# Substitutions in a nanobody directed at VapC9

The target was VapC9, an archaeal protein containing a PIN-like domain.

Target sequence: MTLILPDTNILLWPFNGGPDIVEELSQLLPQSQIEIADCVLRELKLLTIPEAKAALSLFKTFPIHNLGEGSADDLLFNAANNGAVIVTNDAELIKRLKDAKFPVARPRGRYKLELIGWVGVQK

Starting nanobody sequence: EVQLVESGGGVVQPGGSLRLSCAASGFTVSDYGMYWYRQAAGIERELIASIFYRDFTYYVKSVKGRFTISRDNSENTMYLQMNSLRAEDTGLYYCAKNAPPYGDGPFYYRNYKLYWGQGTLVTVSS

Modelled complex:
């Protein structure tokens, strides 16, 4: 069971023209579970835009993964070091994850996610 | 040019119903997130209902179960069906549209903008 942790912008993406990320991630990583990092929930709660309210409502029933206090990028990177697959379009975080040889899922175009790297087996 | 024109406001008794329309031009209503806001006298506009891509909807607690947001691509119009109206629903109702996404991929919320209509007045009084 692979843990998947989307960042804040990935959770907003379905409400701004993006795909059903739950469906896309289940196809990309078939034996996985999406959880919502506590730091990402805190970011969503600070946003006043309609997309954030919708994201909070939709993802409120998902399991919460406690990463504690700190910057979201650092917390998510540390979660990847512990085996989580991070979903993000932040180029700096993607570079950090790739340099450390951690897999990362990122948007490809308007409607798809792609996996960079390998999950749970050798390349 | 993006334009949003609300209509359908009026005076209604408590418990009554009203249907608001937001006629859109310059874009296709199904391609964007669209919203209803309301503003009572002396307070800031508040979001009350949202409809998103692929027709995901969100309602604030005070209207959930009473109001229904919808849209019709053939008329390029968004609607708000308001049932079981209460005095606190009195206010100026605005439709709104989000700005286009920032490039491909996830939305950049720091550059978030809304386009607004001019509003339609709803008065709920006995």
């Amino acid at each position: 069971m692979t843990l998947i942790l989307p960042d804040t912008n990935i959770l907003l993406w379905p409400f701004n023209g993006g795909p059903d990320i739950v469906e896309e991630l289940s196809q990309l990583l078939p034996q996985s579970q999406i959880e919502i990092a506590d730091c990402v929930l805190r970011e969503l709660k600070l946003l006043t835009i309609p997309e954030a309210k919708a994201a909070l409502s939709l993802f409120k029933t998902f399991p919460i993964h406690n990463l504690g206090e700190g910057s979201a990028d650092d917390l998510l990177f540390n979660a990847a070091n512990n085996g989580a697959v991070i979903v993000t379009n932040d180029a700096e975080l993607i570079k950090r994850l790739k340099d450390a040889k951690f897999p990362v899922a990122r948007p490809r175009g308007r409607y798809k996610l792609e996996l960079i790297g390998w999950v749970g087996v050798q390349k | 040019e993006v334009q949003l024109v609300e209509s359908g406001g009026g005076v209604v008794q408590p418990g009554g119903s009203l249907r608001l329309s937001c006629a859109a031009s310059g874009f296709t209503v199904s391609d964007y997130g669209m919203y209803w806001y309301r503003q009572a006298a002396g307070i800031e506009r508040e979001l009350i209902a949202s409809i998103f891509y692929r027709d995901f909807t969100y309602y604030v607690k005070s209207v959930k179960g009473r109001f229904t947001i919808s849209r019709d691509n053939s008329e390029n119009t968004m609607y708000l069906q308001m049932n079981s109206l209460r005095a606190e629903d009195t206010g100026l109702y605005y439709c709104a549209k989000n700005a286009p996404p920032y490039g491909d991929g996830p939305f950049y919320y720091r550059n978030y903008k809304l386009y607004w209509g001019q509003g339609t007045l709803v008065t709920v009084s006995s």

The site lay mainly on the target's helices around Trp13 and Glu51 and on neighboring loops. The nanobody faced it chiefly with its second and third binding loops, CDR2 and CDR3. Residues are numbered sequentially along each chain, not by an antibody scheme. All structures and outcomes here were computed rather than measured. Each variant was made from, and compared with, the best design so far, called the working design.

## 1. Positions 53 and 112

The first variant changed tyrosine 53 to threonine and tyrosine 112 to isoleucine. In CDR2, Tyr53 had touched target Phe15 and Gly17 and hydrogen-bonded to Asn16. In CDR3, Tyr112 had touched target Ile49 and Pro50 and hydrogen-bonded to Glu51.

The pair probably left the binder holding less tightly, according to the prediction. Thr53 kept target Gly17 and bonded to the Pro14 backbone, while Ile112 reached only target Ile49. The smaller side chains apparently could not replace the tyrosines' packing and hydrogen bonds.

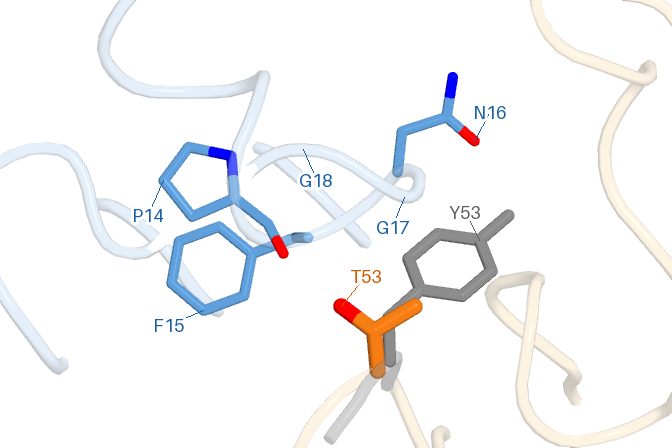
Tyrosine 53 (gray) to threonine (orange), with target Pro14 through Gly18 (blue). Each close-up shows one of several predicted models, with close polar atoms joined by dashes; a bond that most other predictions lack is treated as absent in the text.

## 2. Positions 50 and 105

Serine 50 was changed to tryptophan and glycine 105 to leucine. Ser50, in CDR2, had grazed target Pro50, and the Gly105 backbone, in CDR3, had hydrogen-bonded to target Trp13.

The predicted effect was a large reduction in binding. No reliable pose emerged, so crowding by either larger side chain remained only a possibility.

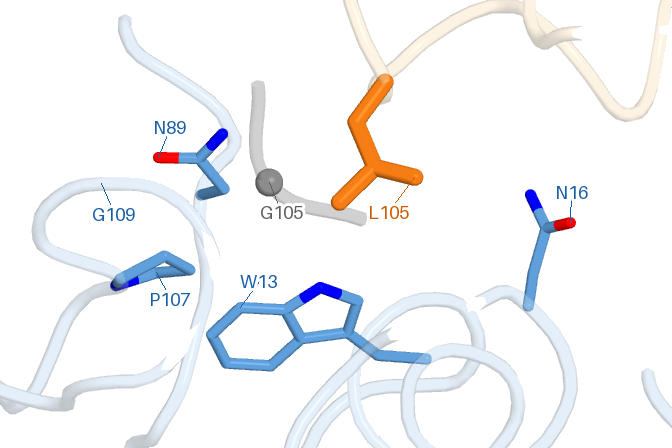
Glycine 105 to leucine, overlaid on the earlier pose, with target Trp13, Asn16 and Asn89.

## 3. Positions 53 and 54

This variant changed tyrosine 53 to arginine and arginine 54 to glycine. Tyr53 had lain against target Phe15 through Gly17, while Arg54 had bonded to the target's Gly18 backbone and touched Pro19.

With both in place, the modelled binder underperformed the working design. Arg53 took over the bond to target Gly18 and reached Tyr111, but Gly54 made no lasting contact. Relocating the arginine seemingly did not compensate for the lost ring.

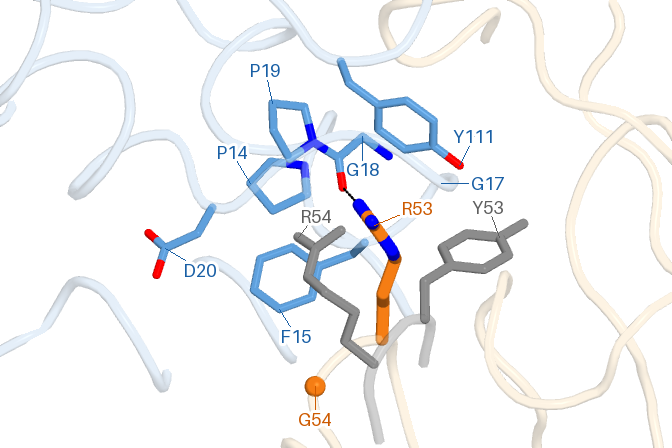
Tyrosine 53 to arginine and arginine 54 to glycine, with target Gly18, Pro19 and Tyr111.

## 4. Position 98

Asparagine 98, in CDR3, was changed to leucine. Its amide had hydrogen-bonded to target Asn16 and Glu51.

With leucine, the binder was expected to bind far less tightly. Its placement was uncertain, but a hydrocarbon side chain would presumably leave these polar groups without a partner.

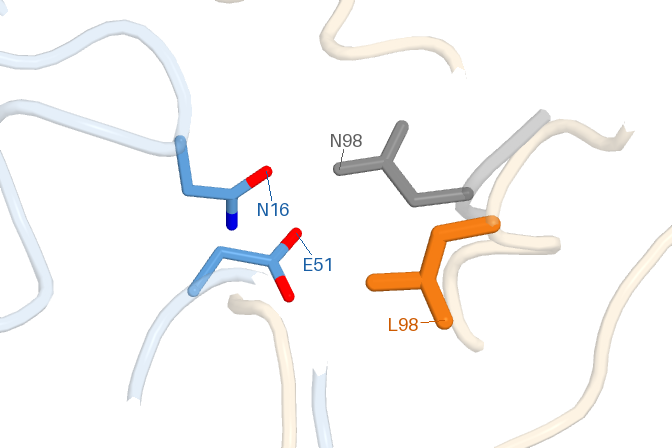
Asparagine 98 to leucine, overlaid on the earlier pose, with target Asn16 and Glu51.

## 5. Positions 52 and 105

Phenylalanine 52 to valine was combined with glycine 105 to leucine. The Phe52 ring, in CDR2, had nestled among target Phe15, Pro50, Glu51 and Ala54, and Gly105 had bonded to target Trp13.

The combination was computed to be strongly unfavorable, and it gave no dependable structure. Valine may have underfilled the space, but Leu105 was shared with variant 2 and could have been responsible alone.

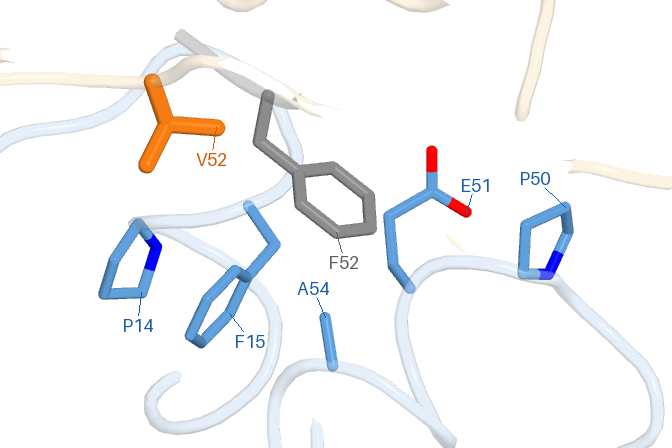
Phenylalanine 52 to valine, with target Phe15, Pro50, Glu51 and Ala54.

## 6. Position 108

Tyrosine 108, a CDR3 residue without persistent target contact, was changed to asparagine.

The prediction was that this probably tightened binding, and the variant became the working design. Asn108 only brushed target Asn9, so the contacts did not explain the gain.

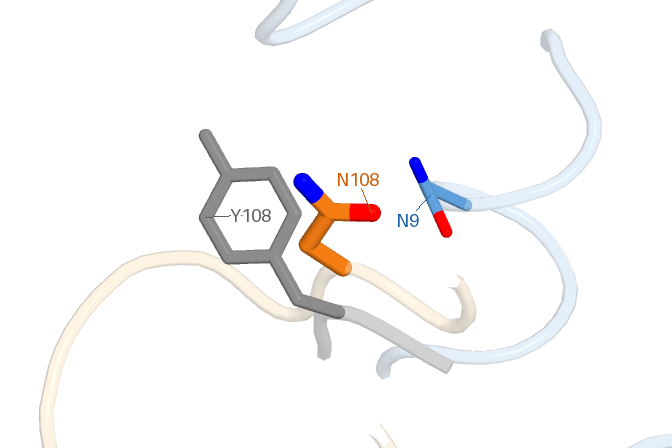
Tyrosine 108 to asparagine, with target Asn9.

## 7. Positions 58 and 102

Tyrosines 58 and 102 were both changed to phenylalanine. Tyr58, in CDR2, had rested on target Lys53, Ala54 and Ser57, and Tyr102, in CDR3, on target Asn16 and Gly17.

Removing the two hydroxyls greatly reduced predicted binding. Phe58 lost target Ser57, Phe102 moved to target Arg110, and binder Tyr53 and Tyr112 also lost some packing. The hydroxyl at 58 may have helped seat CDR2, though it was not tested alone.

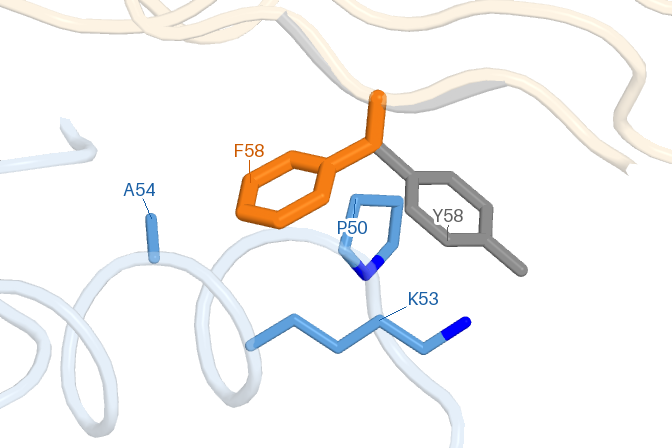
Tyrosine 58 to phenylalanine, with the old binder overlaid on the new pose beside target Pro50, Lys53 and Ala54.

## 8. Positions 52 and 58

Next came phenylalanine 52 to tyrosine and tyrosine 58 to alanine. Both rings had leaned on the target helix carrying Ala54.

So altered, the binder fell short of the working design in the prediction. Tyr52 kept target Phe15 and Ala54 but lost Pro50 and Glu51, and Ala58 made no stable contact. Poorer coverage of this helix likely outweighed new contacts from binder Asp31 and Tyr32.

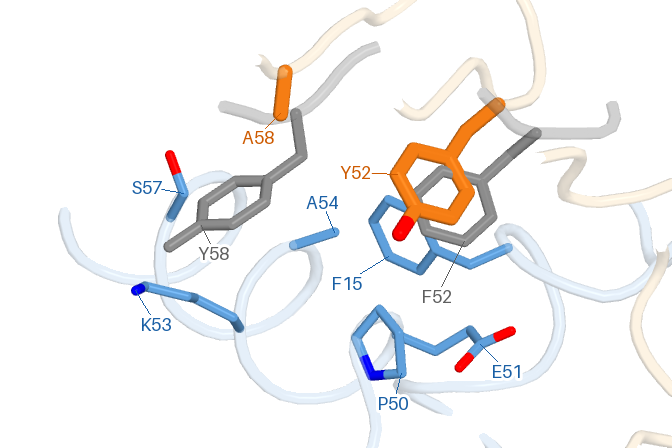
Phenylalanine 52 to tyrosine and tyrosine 58 to alanine, with target Phe15, Pro50, Ala54 and Ser57.

## 9. Positions 98 and 102

Asparagine 98 was changed to histidine and tyrosine 102 to phenylalanine. Asn98 had bonded to target Asn16 and Glu51, and Tyr102 had touched target Asn16 and Gly17.

With these substitutions, the binder was expected to bind far more tightly, and both were carried forward. His98 bonded to target Asn16, and Phe102 packed against it. Backbone hydrogen bonds formed from binder Tyr53 and Gly103 to target Phe15 and Asn16, respectively, and the starting bond from Gly105 to target Trp13 reappeared. Histidine, unlike leucine, preserved polarity at 98, and the pair may have settled the loops more snugly. Neither substitution could be credited alone.

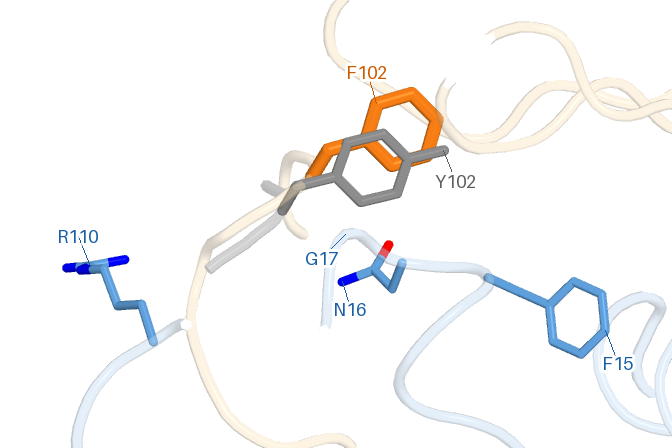
Tyrosine 102 to phenylalanine, with target Asn16, Gly17 and Arg110.

## 10. Position 109

Tyrosine 109, in CDR3, was changed to histidine. It had packed against target Thr8, Asn9, Leu12 and Leu47, with its backbone bonded to Asn9.

The substitution was predicted to be highly unfavorable. No trustworthy pose resulted, but the smaller, more polar ring plausibly suited the two leucines poorly.

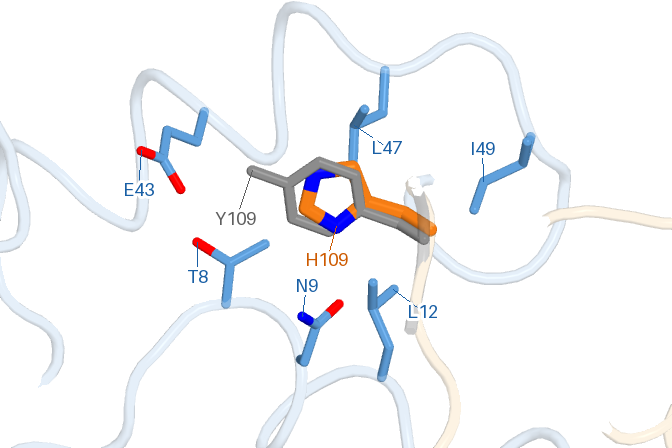
Tyrosine 109 to histidine, with target Thr8, Asn9, Leu12 and Leu47.

## 11. Positions 105 and 106

This variant changed glycine 105 to methionine and proline 106 to tyrosine. Gly105 had bonded to target Trp13, and Pro106 had fitted against target Trp13, Asn89 and Pro107.

Modelling suggested that the pair probably loosened binding. Met105 had no consistent partner, Tyr106 touched target Asn9 and Asn89, and binder Phe107 lost target Trp13. The compact glycine-proline segment may have shaped the loop around that tryptophan.

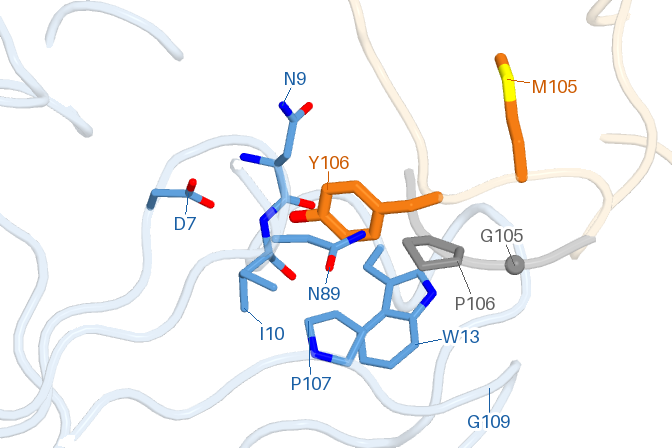
Glycine 105 to methionine and proline 106 to tyrosine, with target Asn9, Trp13 and Asn89.

## 12. Positions 53 and 103

Tyrosine 53 was changed to phenylalanine and glycine 103 to serine. Tyr53 had touched target Gly17 and shared a backbone bond with Phe15. The Gly103 backbone had bonded to target Asn16 and Arg110.

The effect on computed binding was a steep decline. Those bonds vanished, Phe53 shifted onto target Pro14, Phe15, Asp20 and Leu58, and Ser103 disengaged. Binder Tyr58 also lost target Ala54 and Ser57. Either the more hydrophobic ring or the loss of glycine's flexibility could have disturbed the fit.

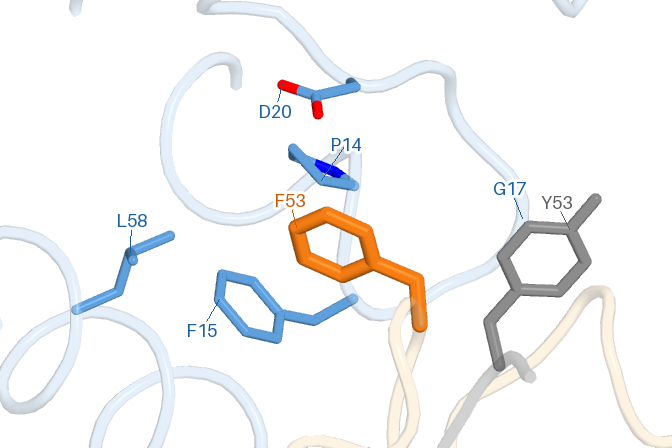
Tyrosine 53 to phenylalanine, with target Pro14, Phe15, Asp20 and Leu58.

## 13. Position 107

Phenylalanine 107, in CDR3, was changed to aspartate. Its ring had sat among target Leu12, Trp13, Asn16, Ile49 and Glu51.

With aspartate in place, the modelled binder fell far behind the working design. Asp107 merely skimmed target Asn9 and Asn16, and the nanobody shifted. A short, negative side chain was presumably ill suited to a largely hydrophobic patch bordered by glutamate.

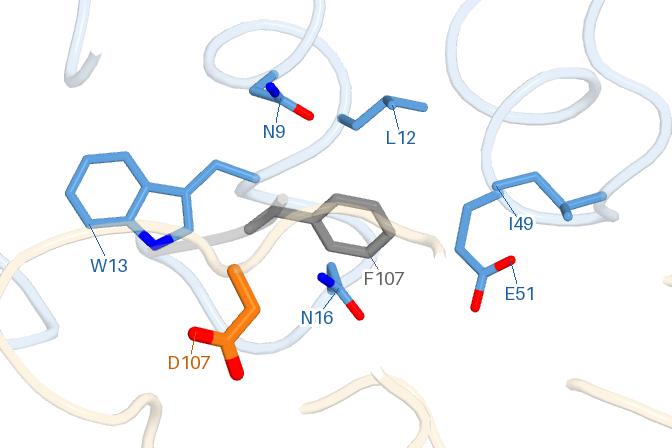
Phenylalanine 107 to aspartate, with target Leu12, Trp13, Ile49 and Glu51.

## 14. Positions 100 and 104

In CDR3, proline 100 was changed to asparagine and aspartate 104 to serine. They had made glancing contact with target Asn16 and Arg110, respectively.

The binder was expected to bind more tightly, and it became the working design. Asn100 grazed target Asn16, and Ser104 grazed target Asn16 and Arg110. Such faint contacts offered no clear explanation.

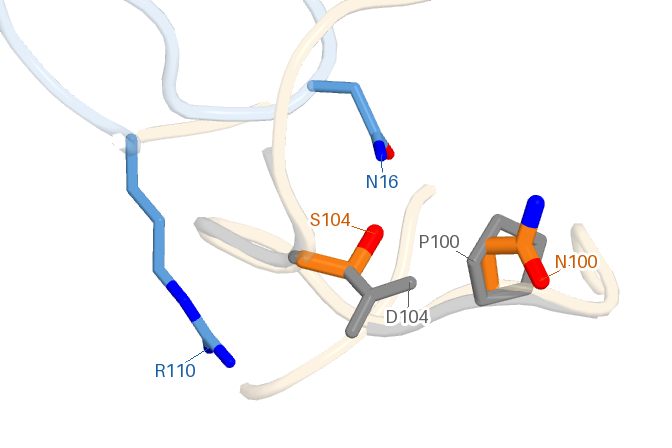
Proline 100 to asparagine and aspartate 104 to serine, with target Asn16 and Arg110.

## 15. Position 109

Tyrosine 109, still lying against target Thr8, Asn9, Leu12 and Leu47, was changed to arginine.

The exchange was computed to be unfavorable. Arg109 kept most of the packing and added a hydrogen bond to target Asn9 and a salt bridge to Glu43, while binder Pro101 lost its backbone bond to target Asn16. As with histidine, greater polarity seemed a poor trade for the tyrosine ring.

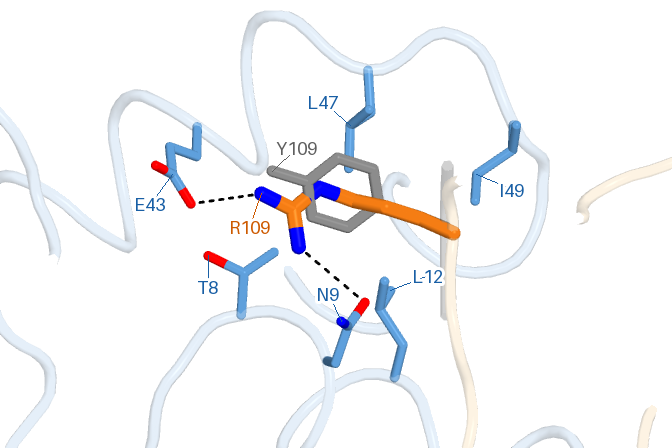
Tyrosine 109 to arginine, with target Asn9, Leu12, Glu43 and Leu47.

## What the target wants from a binder

Variant 14 was the best design, predicted to bind far better than the start. It carried His98, Asn100, Phe102, Ser104 and Asn108.

Final sequence: EVQLVESGGGVVQPGGSLRLSCAASGFTVSDYGMYWYRQAAGIERELIASIFYRDFTYYVKSVKGRFTISRDNSENTMYLQMNSLRAEDTGLYYCAKHANPFGSGPFNYRNYKLYWGQGTLVTVSS

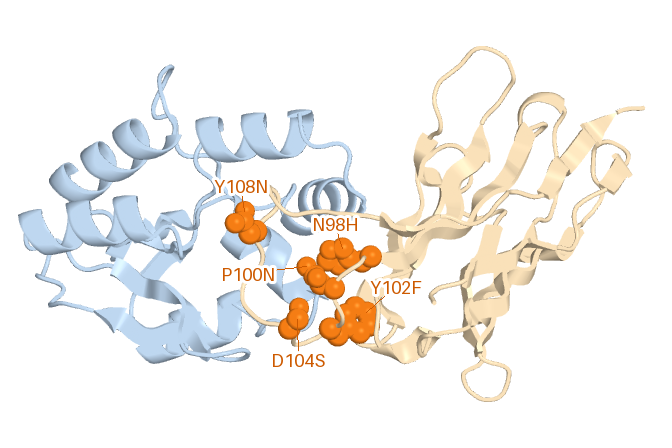
The final complex, with the target pale blue, the binder pale orange and side chains differing from the start as orange spheres.

The predictions favored aromatic side chains against the target's helices: binder Phe52, Tyr58 and Tyr112 along target Ile49 to Ser57, and binder Phe107 and Tyr109 around target Leu12. Near target Asn16, they favored a hydrogen-bonding side chain at binder position 98, best as histidine paired with Phe102, together with backbone bonds from binder Tyr53, Pro101 and Gly103. At target Trp13, they favored the binder's compact Gly105 and Pro106.

They disfavored leucine at binder position 98 and charged or more polar replacements at 107 and 109. On the less direct evidence of paired substitutions, they also argued against enlarging binder Gly103 or Gly105, shrinking the interface rings, or removing the hydroxyls of Tyr53 and Tyr58.